A nanobody against a Clostridioides difficile aminotransferase

The binder covers a patch of short strands, flanking loops and a bit of helix, where aromatic side chains lie near acidic ones. This surface belongs to the target, an aminotransferase class I/II-fold pyridoxal phosphate-dependent enzyme from Clostridioides difficile, possibly just one domain of it. All structures and effects on binding are computed, and none has been tested experimentally.

Target sequence: MSQVQVIEFLKKYNLNEHIEKIRAEYKKRCLLMLDAMKKHFPEEAKYTEPDGGMFIWVELPESINVDDLLDKAIDAGVAYVSGESFFANNGPKNTMRLNYTTMSEEQIVKGVEILAEVIKKELNYACE

Starting nanobody: EVQLVESGGGLVQAGGSLRLSCVASGITISNRFLAWYRQPPGNERDWVATIMTGHPNYADSVKGRFTVSRDNAKNTLYLQMNSLEPEDTATYYCWDGNNNIWGQGTLVTVSS

This is the structural model for those sequences.
Amino acid sequence: MSQVQVIEFLKKYNLNEHIEKIRAEYKKRCLLMLDAMKKHFPEEAKYTEPDGGMFIWVELPESINVDDLLDKAIDAGVAYVSGESFFANNGPKNTMRLNYTTMSEEQIVKGVEILAEVIKKELNYACE
Amino acid sequence: EVQLVESGGGLVQAGGSLRLSCVASGITISNRFLAWYRQPPGNERDWVATIMTGHPNYADSVKGRFTVSRDNAKNTLYLQMNSLEPEDTATYYCWDGNNNIWGQGTLVTVSS
């Protein structure tokens, strides 16, 4: 094995280690978000439970338009991507996409708590 | 390493039926936001149907004619297309919304 082949092997091996670190970090953030959603989201809010990846999707009752809700969420300090942006003009209006890959762990937990409160108010849940 | 592979497309006469399959690897399809899209020749990609946690939604143009479903044991998403019309002619794509990953597509041609 030539010295060039050894160097290329080590670079490739180091890249794989880096990818595994990123994947583990995203999985950790995904699980953190899912745990916070389990604790704080009302039962009417359904969500995906992926074992990794970049996004979690939330589906609210059909009566709730997440585009209308977004202003209230922003005023409370959180933002999300409306699912309608992925469905042209005729798709469901009650879905949203959450991205945990650009958030710190503290931002994830706080953001989920805030979003849960915004959703509960829209559903007219009693305080407590 | 996530991969989606569509199949089942072909030529069919108007009024006919086809079932499309999307086999996933590198993910399990349960608990995911999945969709079918289509791209008519020379046009933009249009949404067809979504399924999350078992609740399907459909574009108005296909409601009552198309049915999306999944078989977790086969890790496969299906699109049953009935009462096909020439306007349904398109390349059909499977989409994983949790990774934003697309399949390569399968062509459906509906002749009048």

Numbering runs sequentially along each chain, without an antibody scheme. Mutations are always in the binder. Each mutant is made from and compared with the reference, the best design so far, which at first is the starting nanobody.

Problem. Asn31 in CDR1 contacts target Glu49, and Phe33 rests on target Trp57, Phe87 and Thr95. In CDR3, the Gly97 backbone hydrogen-bonds to target Trp57, while Asn98 bonds to target Thr48 and the backbone of Met54 and Phe55. What do Asn31Asp, Phe33Tyr, Gly97Tyr and Asn98Thr do together?

Solution. The mutant is predicted to bind far worse, and no reliable pose emerges. With several contacts altered at once, no single mutation can be blamed.

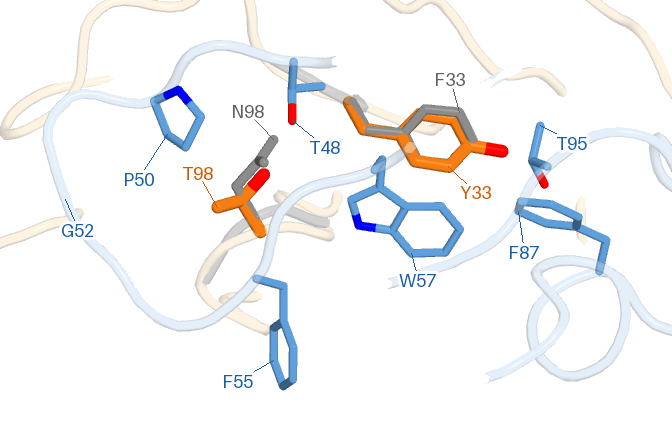
Asn98Thr and Phe33Tyr, laid onto the reference pose near target Thr48, Phe55, Trp57 and Phe87, with old side chains gray, new ones orange and target residues blue. The close-ups each come from a single predicted structure, whose polar contacts are dashed; the text follows the consensus of the predictions, so the two can differ.

Problem. Met52 in CDR2 lies across target Lys46 to Thr48 and Trp57 to Glu59. Thr53 grazes the target, Tyr58 has no lasting contact, and Phe33 sits on the target's aromatic pair, Trp57 and Phe87. What follows from Phe33His, Met52Asp, Thr53Ile and Tyr58Gly?

Solution. Predicted affinity decreases sharply, and the pose is uncertain. Replacing a well-packed methionine with a short acid near target Glu59 is one plausible cause.

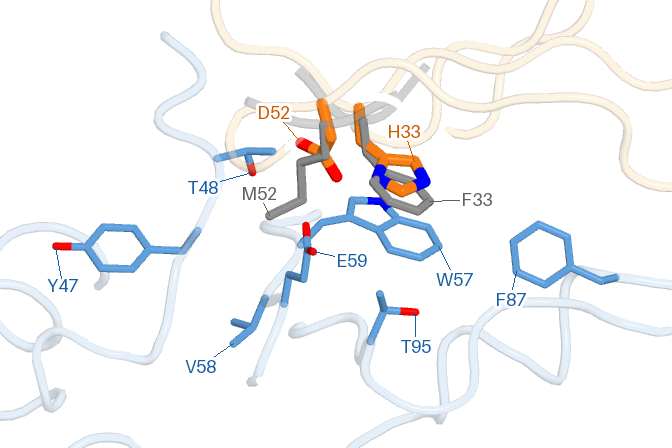
Met52Asp and Phe33His near target Tyr47, Trp57, Glu59 and Phe87.

Problem. Phe33 and Gly97 contact target Trp57, Asn98 bonds to target Thr48, and Asn99 brushes target Gly53 and Met54. How does a mutant with Phe33Trp, Gly97Arg, Asn98Lys and Asn99Asp compare?

Solution. It is predicted to bind much more weakly and cannot be placed with confidence. The larger side chains may crowd the site.

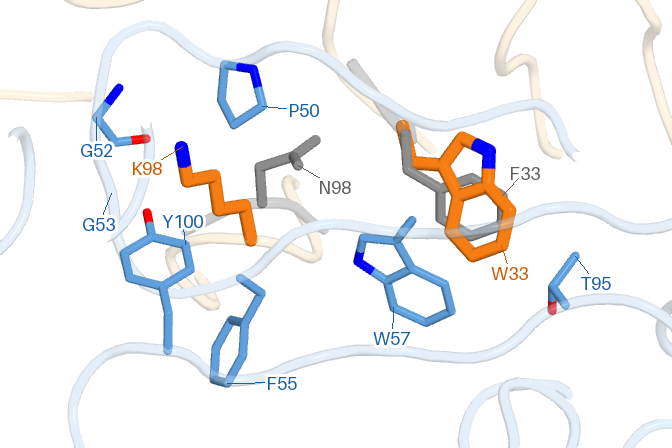
Asn98Lys and Phe33Trp, laid onto the reference pose near target Pro50, Phe55 and Trp57.

Problem. Gly97 bonds to target Trp57 through its backbone. What does Gly97Asp do alone?

Solution. Predicted affinity decreases greatly, with no dependable pose. A backbone bond needs no particular side chain, so the loss suggests a lack of room or a loop shape that requires glycine.

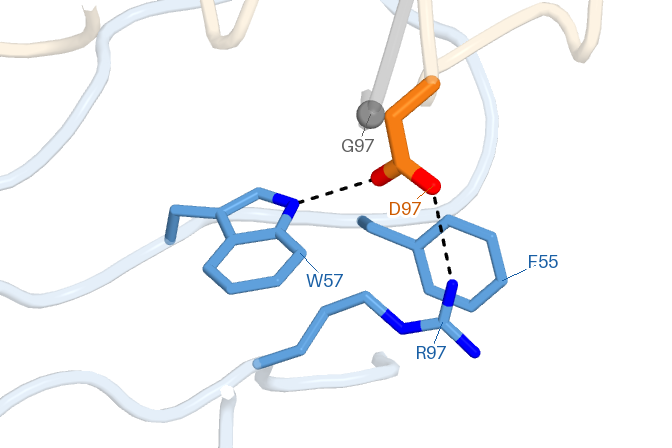
Gly97Asp near target Phe55, Trp57 and Arg97.

Problem. Asn31 packs against target Glu49 and shares a backbone hydrogen bond with it. What is the effect of Asn31Lys?

Solution. The mutant is predicted to bind more tightly and becomes the reference. Lysine keeps those contacts and adds a salt bridge to Glu49, the likely source of the gain.

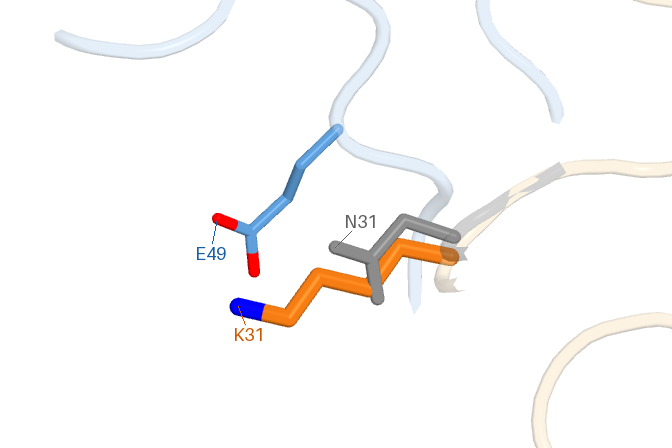
Asn31Lys beside target Glu49.

Problem. Phe33 now touches target Trp57 and Phe87. How does Phe33Leu fare?

Solution. It is predicted to bind worse. Leucine retains Trp57 but loses Phe87, so in this background the smaller side chain seems to cover the aromatic pair less well.

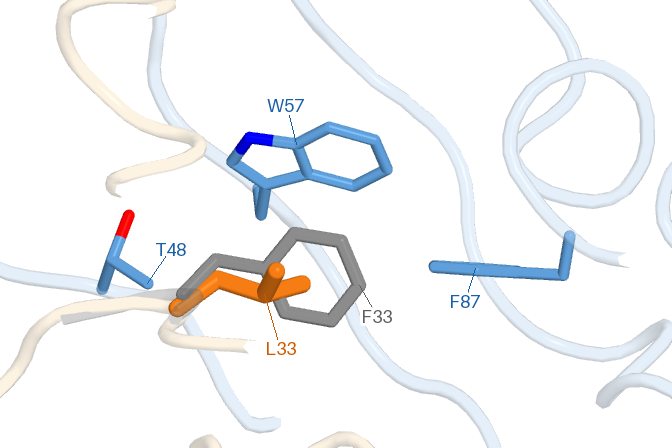
Phe33Leu near target Thr48, Trp57 and Phe87.

Problem. Thr28 in CDR1 has no stable contact, and Asn57 in CDR2 leans on target Pro92. Phe33 and Asn98 retain their contacts with the target's aromatic pair and Thr48, respectively. What comes of Thr28Asp, Phe33Tyr, Asn57Lys and Asn98Ala?

Solution. Predicted affinity decreases steeply. Lys57 gains a salt bridge to target Glu62, but Tyr33 and binder Thr50 lose target Phe87. Ala98 keeps only its backbone-to-backbone bonds, giving up target Thr48 and Pro50. These losses apparently outweigh the new charge pair.

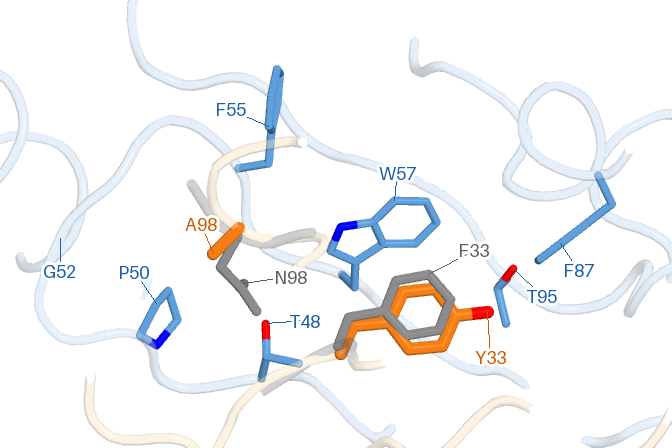
Asn98Ala and Phe33Tyr near target Thr48, Pro50, Trp57 and Phe87.

Problem. Lys31 and Arg32 form salt bridges with target Glu49 and Asp51, while Gly97 and Asn98 bond to target Trp57 and Thr48. What happens with Lys31Arg, Arg32Thr, Gly97Leu and Asn98Thr?

Solution. This mutant is predicted to bind far worse and has no trustworthy pose. Given the Gly97Asp result, losing the glycine might be enough.

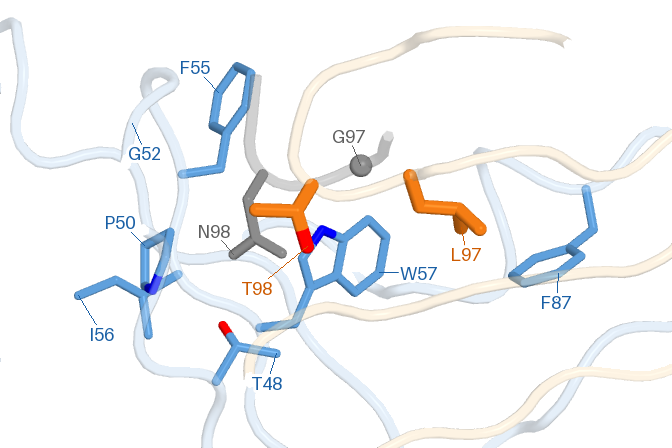
Asn98Thr and Gly97Leu near target Thr48, Phe55 and Trp57.

Problem. Gly97Lys puts a long, positive side chain where the binder's backbone meets target Trp57. What is the result?

Solution. A large decrease in affinity is predicted, again without a clear pose. Opposite charges give the same outcome, which points to space or backbone geometry as the constraint.

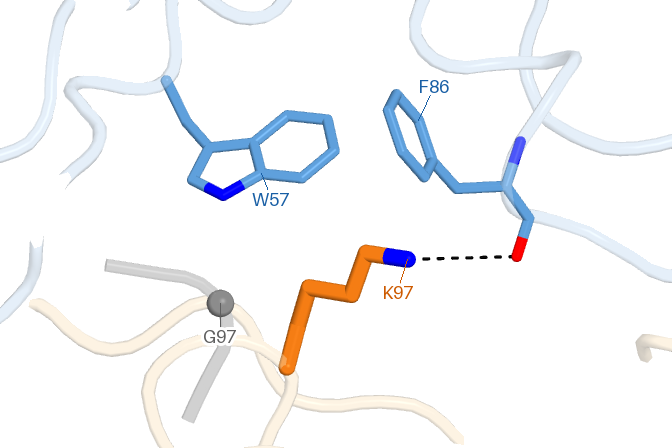
Gly97Lys near target Trp57 and Phe86.

Problem. In this reference, Thr53 hydrogen-bonds to target Glu59, and the Asn98 side chain bonds to target Thr48 and the Phe55 backbone. What do Thr53Val and Asn98Asp do?

Solution. The pair is predicted to bind much more weakly, and its placement is unresolved. Both mutations roughly preserve shape but remove a hydrogen-bond donor, so either could be responsible.

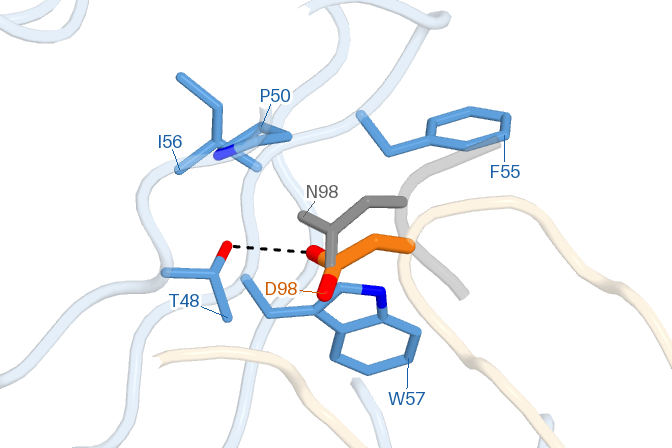
Asn98Asp near target Thr48, Phe55 and Trp57.

Problem. Asn57 touches target Pro92, and Asn98 sits against target Thr48 and Pro50. How do the hydrophobic mutations Asn57Phe and Asn98Ile affect the complex?

Solution. Predicted affinity decreases markedly, leaving no credible pose. Isoleucine cannot make the amide's hydrogen bonds, although Phe57 may also contribute.

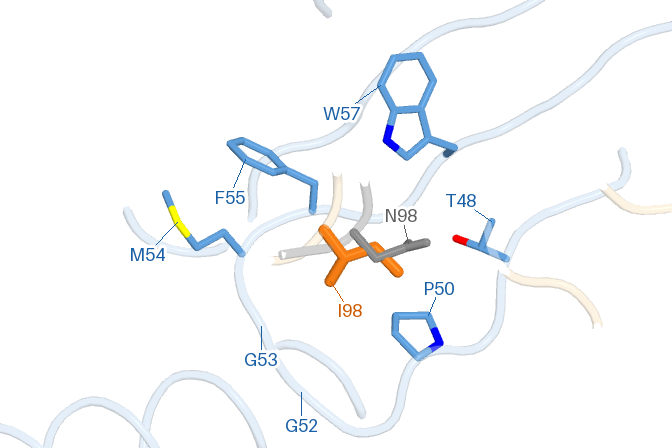
Asn98Ile, laid onto the reference pose near target Thr48, Pro50, Met54 and Phe55.

Problem. Lys31 pairs with target Glu49, and Thr53 with target Glu59. What changes with Lys31Arg and Thr53Pro?

Solution. The mutant is predicted to bind worse. Arg31 touches Glu49 without a salt bridge, and Pro53 trades the Glu59 bond for packing on target Thr48. Binder Trp95 gains target Phe86, but Met52 loses target Tyr47 and Thr48, perhaps because proline reshapes CDR2.

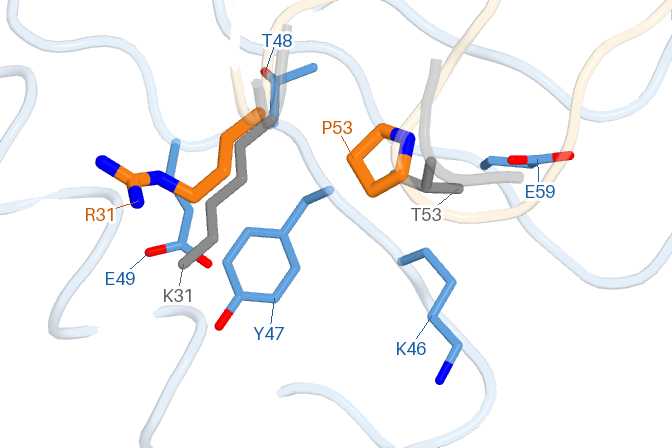
Lys31Arg and Thr53Pro near target Thr48, Glu49 and Glu59.

Problem. Phe33 spans target Trp57 and Phe87. What does Phe33Val do?

Solution. It is predicted to bind far more weakly, with no settled pose. Valine is shorter than leucine and probably leaves more of this hydrophobic surface uncovered.

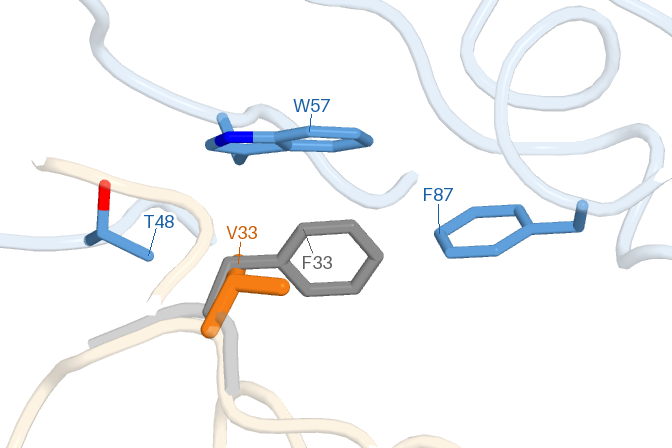
Phe33Val near target Thr48, Trp57 and Phe87.

Problem. Phe33 and Met52 both touch target Trp57, and Met52 also reaches target Val58. How do Phe33Tyr and Met52Leu compare with the reference?

Solution. They are predicted to bind much worse. Tyr33 bonds to target Thr95 but loses Phe87, and Leu52 loses Val58. Binder Asn98 also loses its backbone-to-backbone bonds with target Met54 and Phe55, suggesting a shifted fit that new contacts elsewhere do not offset.

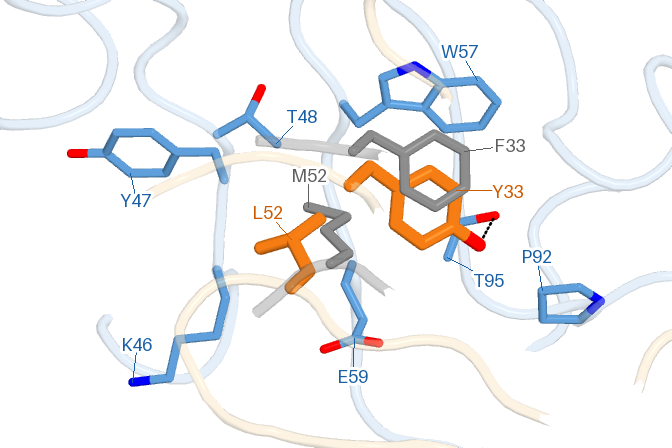
Met52Leu and Phe33Tyr near target Tyr47, Trp57 and Thr95.

Problem. Phe33 and Gly97 meet target Trp57, Asn57 meets target Pro92, and Asn98 meets target Thr48. What follows from Phe33Leu, Asn57Lys, Gly97Leu and Asn98Tyr?

Solution. Predicted affinity decreases heavily, and the pose is unreliable. Added bulk in CDR3 is a likely contributor.

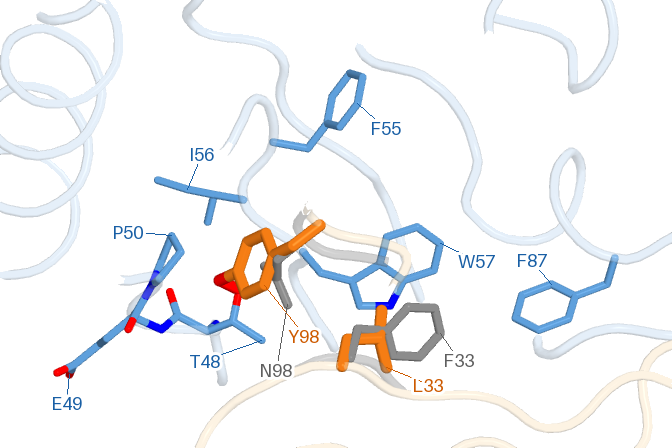
Asn98Tyr and Phe33Leu near target Thr48, Phe55, Trp57 and Phe87.

Problem. Arg32 lies on target Pro50 and forms a salt bridge with target Asp51, while Asn99 skims target Gly52 to Met54. What do Arg32His and Asn99Ser do?

Solution. The mutant is predicted to bind far better and becomes the reference. His32 keeps Pro50 and hydrogen-bonds to the side chain and backbone of Asp51, while Ser99 stays peripheral. Binder Thr28 also bonds to Asp51 and Trp95 gains target Phe86, although Lys31 loses its salt bridge. CDR1 may seat better, but neither mutation can be credited alone.

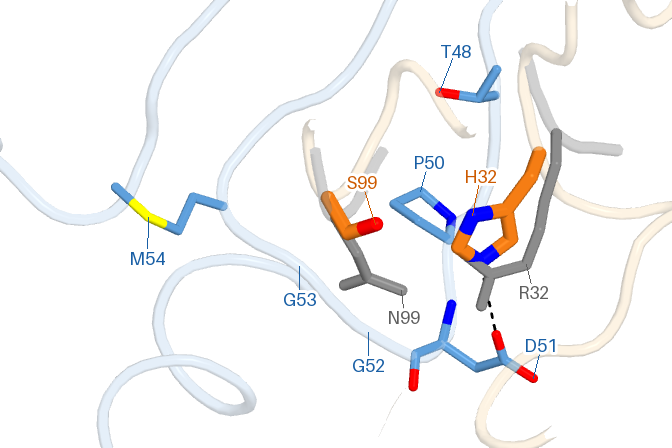
Arg32His and Asn99Ser near target Pro50, Asp51, Gly53 and Met54.

Problem. Thr28 now bonds to target Asp51, and Phe33 covers the target's aromatic pair. His55 in CDR2 and Asn100 in CDR3 lightly touch target Glu59 and Phe55, respectively. What comes of Thr28Ile, Phe33Leu, His55Gly and Asn100Asp?

Solution. Predicted affinity increases, making this the reference. Leu33 reaches both Trp57 and Phe87 this time, and the binder's Gly54 backbone bonds to Glu59, possibly because Gly55 loosens the loop. Ile28 and Gly55 have no lasting contact, Asp100 remains marginal, and the Asp51 bonds from positions 28 and 32 disappear. The contacts do not fully explain the gain.

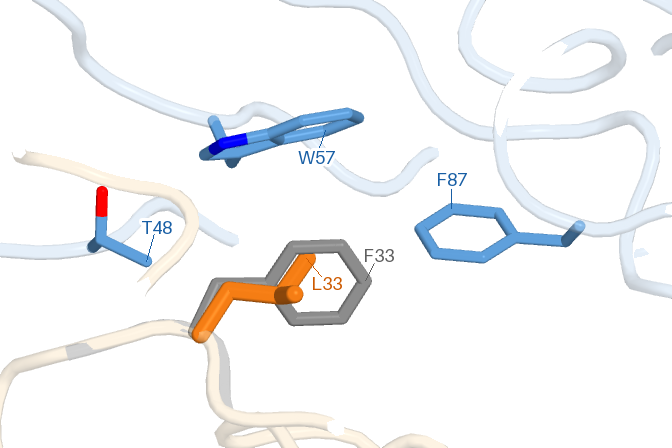
Phe33Leu near target Thr48, Trp57 and Phe87.

Problem. Asn57 still rests on target Pro92. What is the effect of Asn57Leu?

Solution. The mutant is predicted to bind more weakly. Leucine keeps Pro92, but framework Trp47 loses target Gly91 and Pro92, and Met52 loses target Tyr47. Despite gains at His32 and Thr53, leucine seems to disturb neighboring packing.

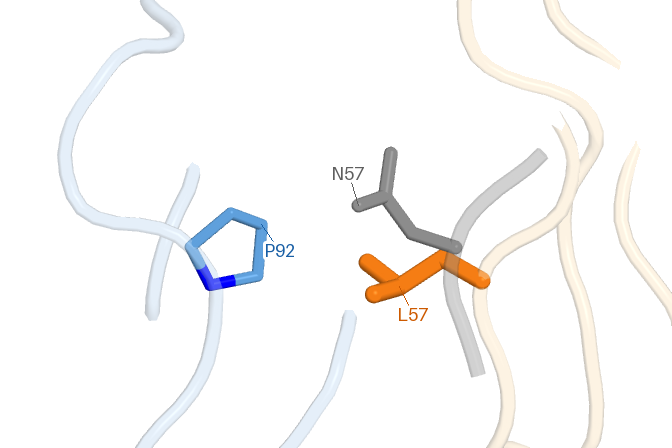
Asn57Leu beside target Pro92.

The best design carries Thr28Ile, Asn31Lys, Arg32His, Phe33Leu, His55Gly, Asn99Ser and Asn100Asp. It has a confidently modeled interface and is predicted to bind far better than the starting nanobody.

Final sequence: EVQLVESGGGLVQAGGSLRLSCVASGIIISKHLLAWYRQPPGNERDWVATIMTGGPNYADSVKGRFTVSRDNAKNTLYLQMNSLEPEDTATYYCWDGNSDIWGQGTLVTVSS

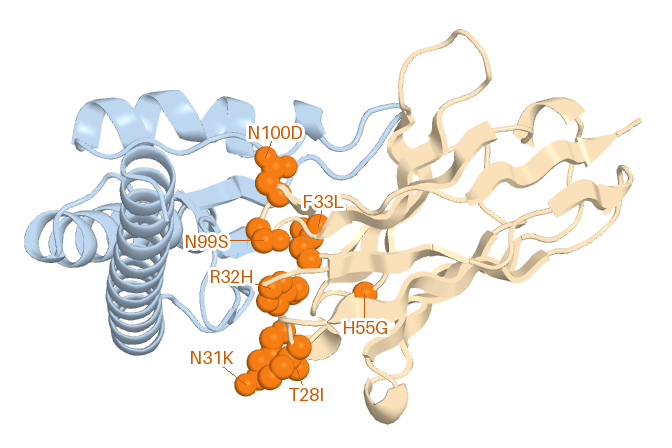
The final complex, with the target pale blue, the binder pale orange and side chains that differ from the start as orange spheres.

The predictions favor hydrophobic cover for target Trp57, Phe86 and Phe87, supplied by binder Trp47, Met52, Trp95 and position 33. Phenylalanine suits position 33, and so does leucine in the background where it reaches Phe87. Framework Tyr37 bonds to the target's Phe86 backbone, and binder Ala59 to Ser61 meet target Asn89 and Asn90, though none of these binder residues was varied.

In CDR3, the predictions favor Gly97 and the neutral amide of Asn98, with the caveat that Asn98 was never mutated alone. In CDR1 they favor Lys31 beside target Glu49, and His32 over target Pro50 in company with Ser99, although no salt bridge from either position persists in the best design. They argue against a side chain at binder position 97, valine at 33, leucine at 57, and gaining peripheral contacts at the cost of central packing and hydrogen bonds.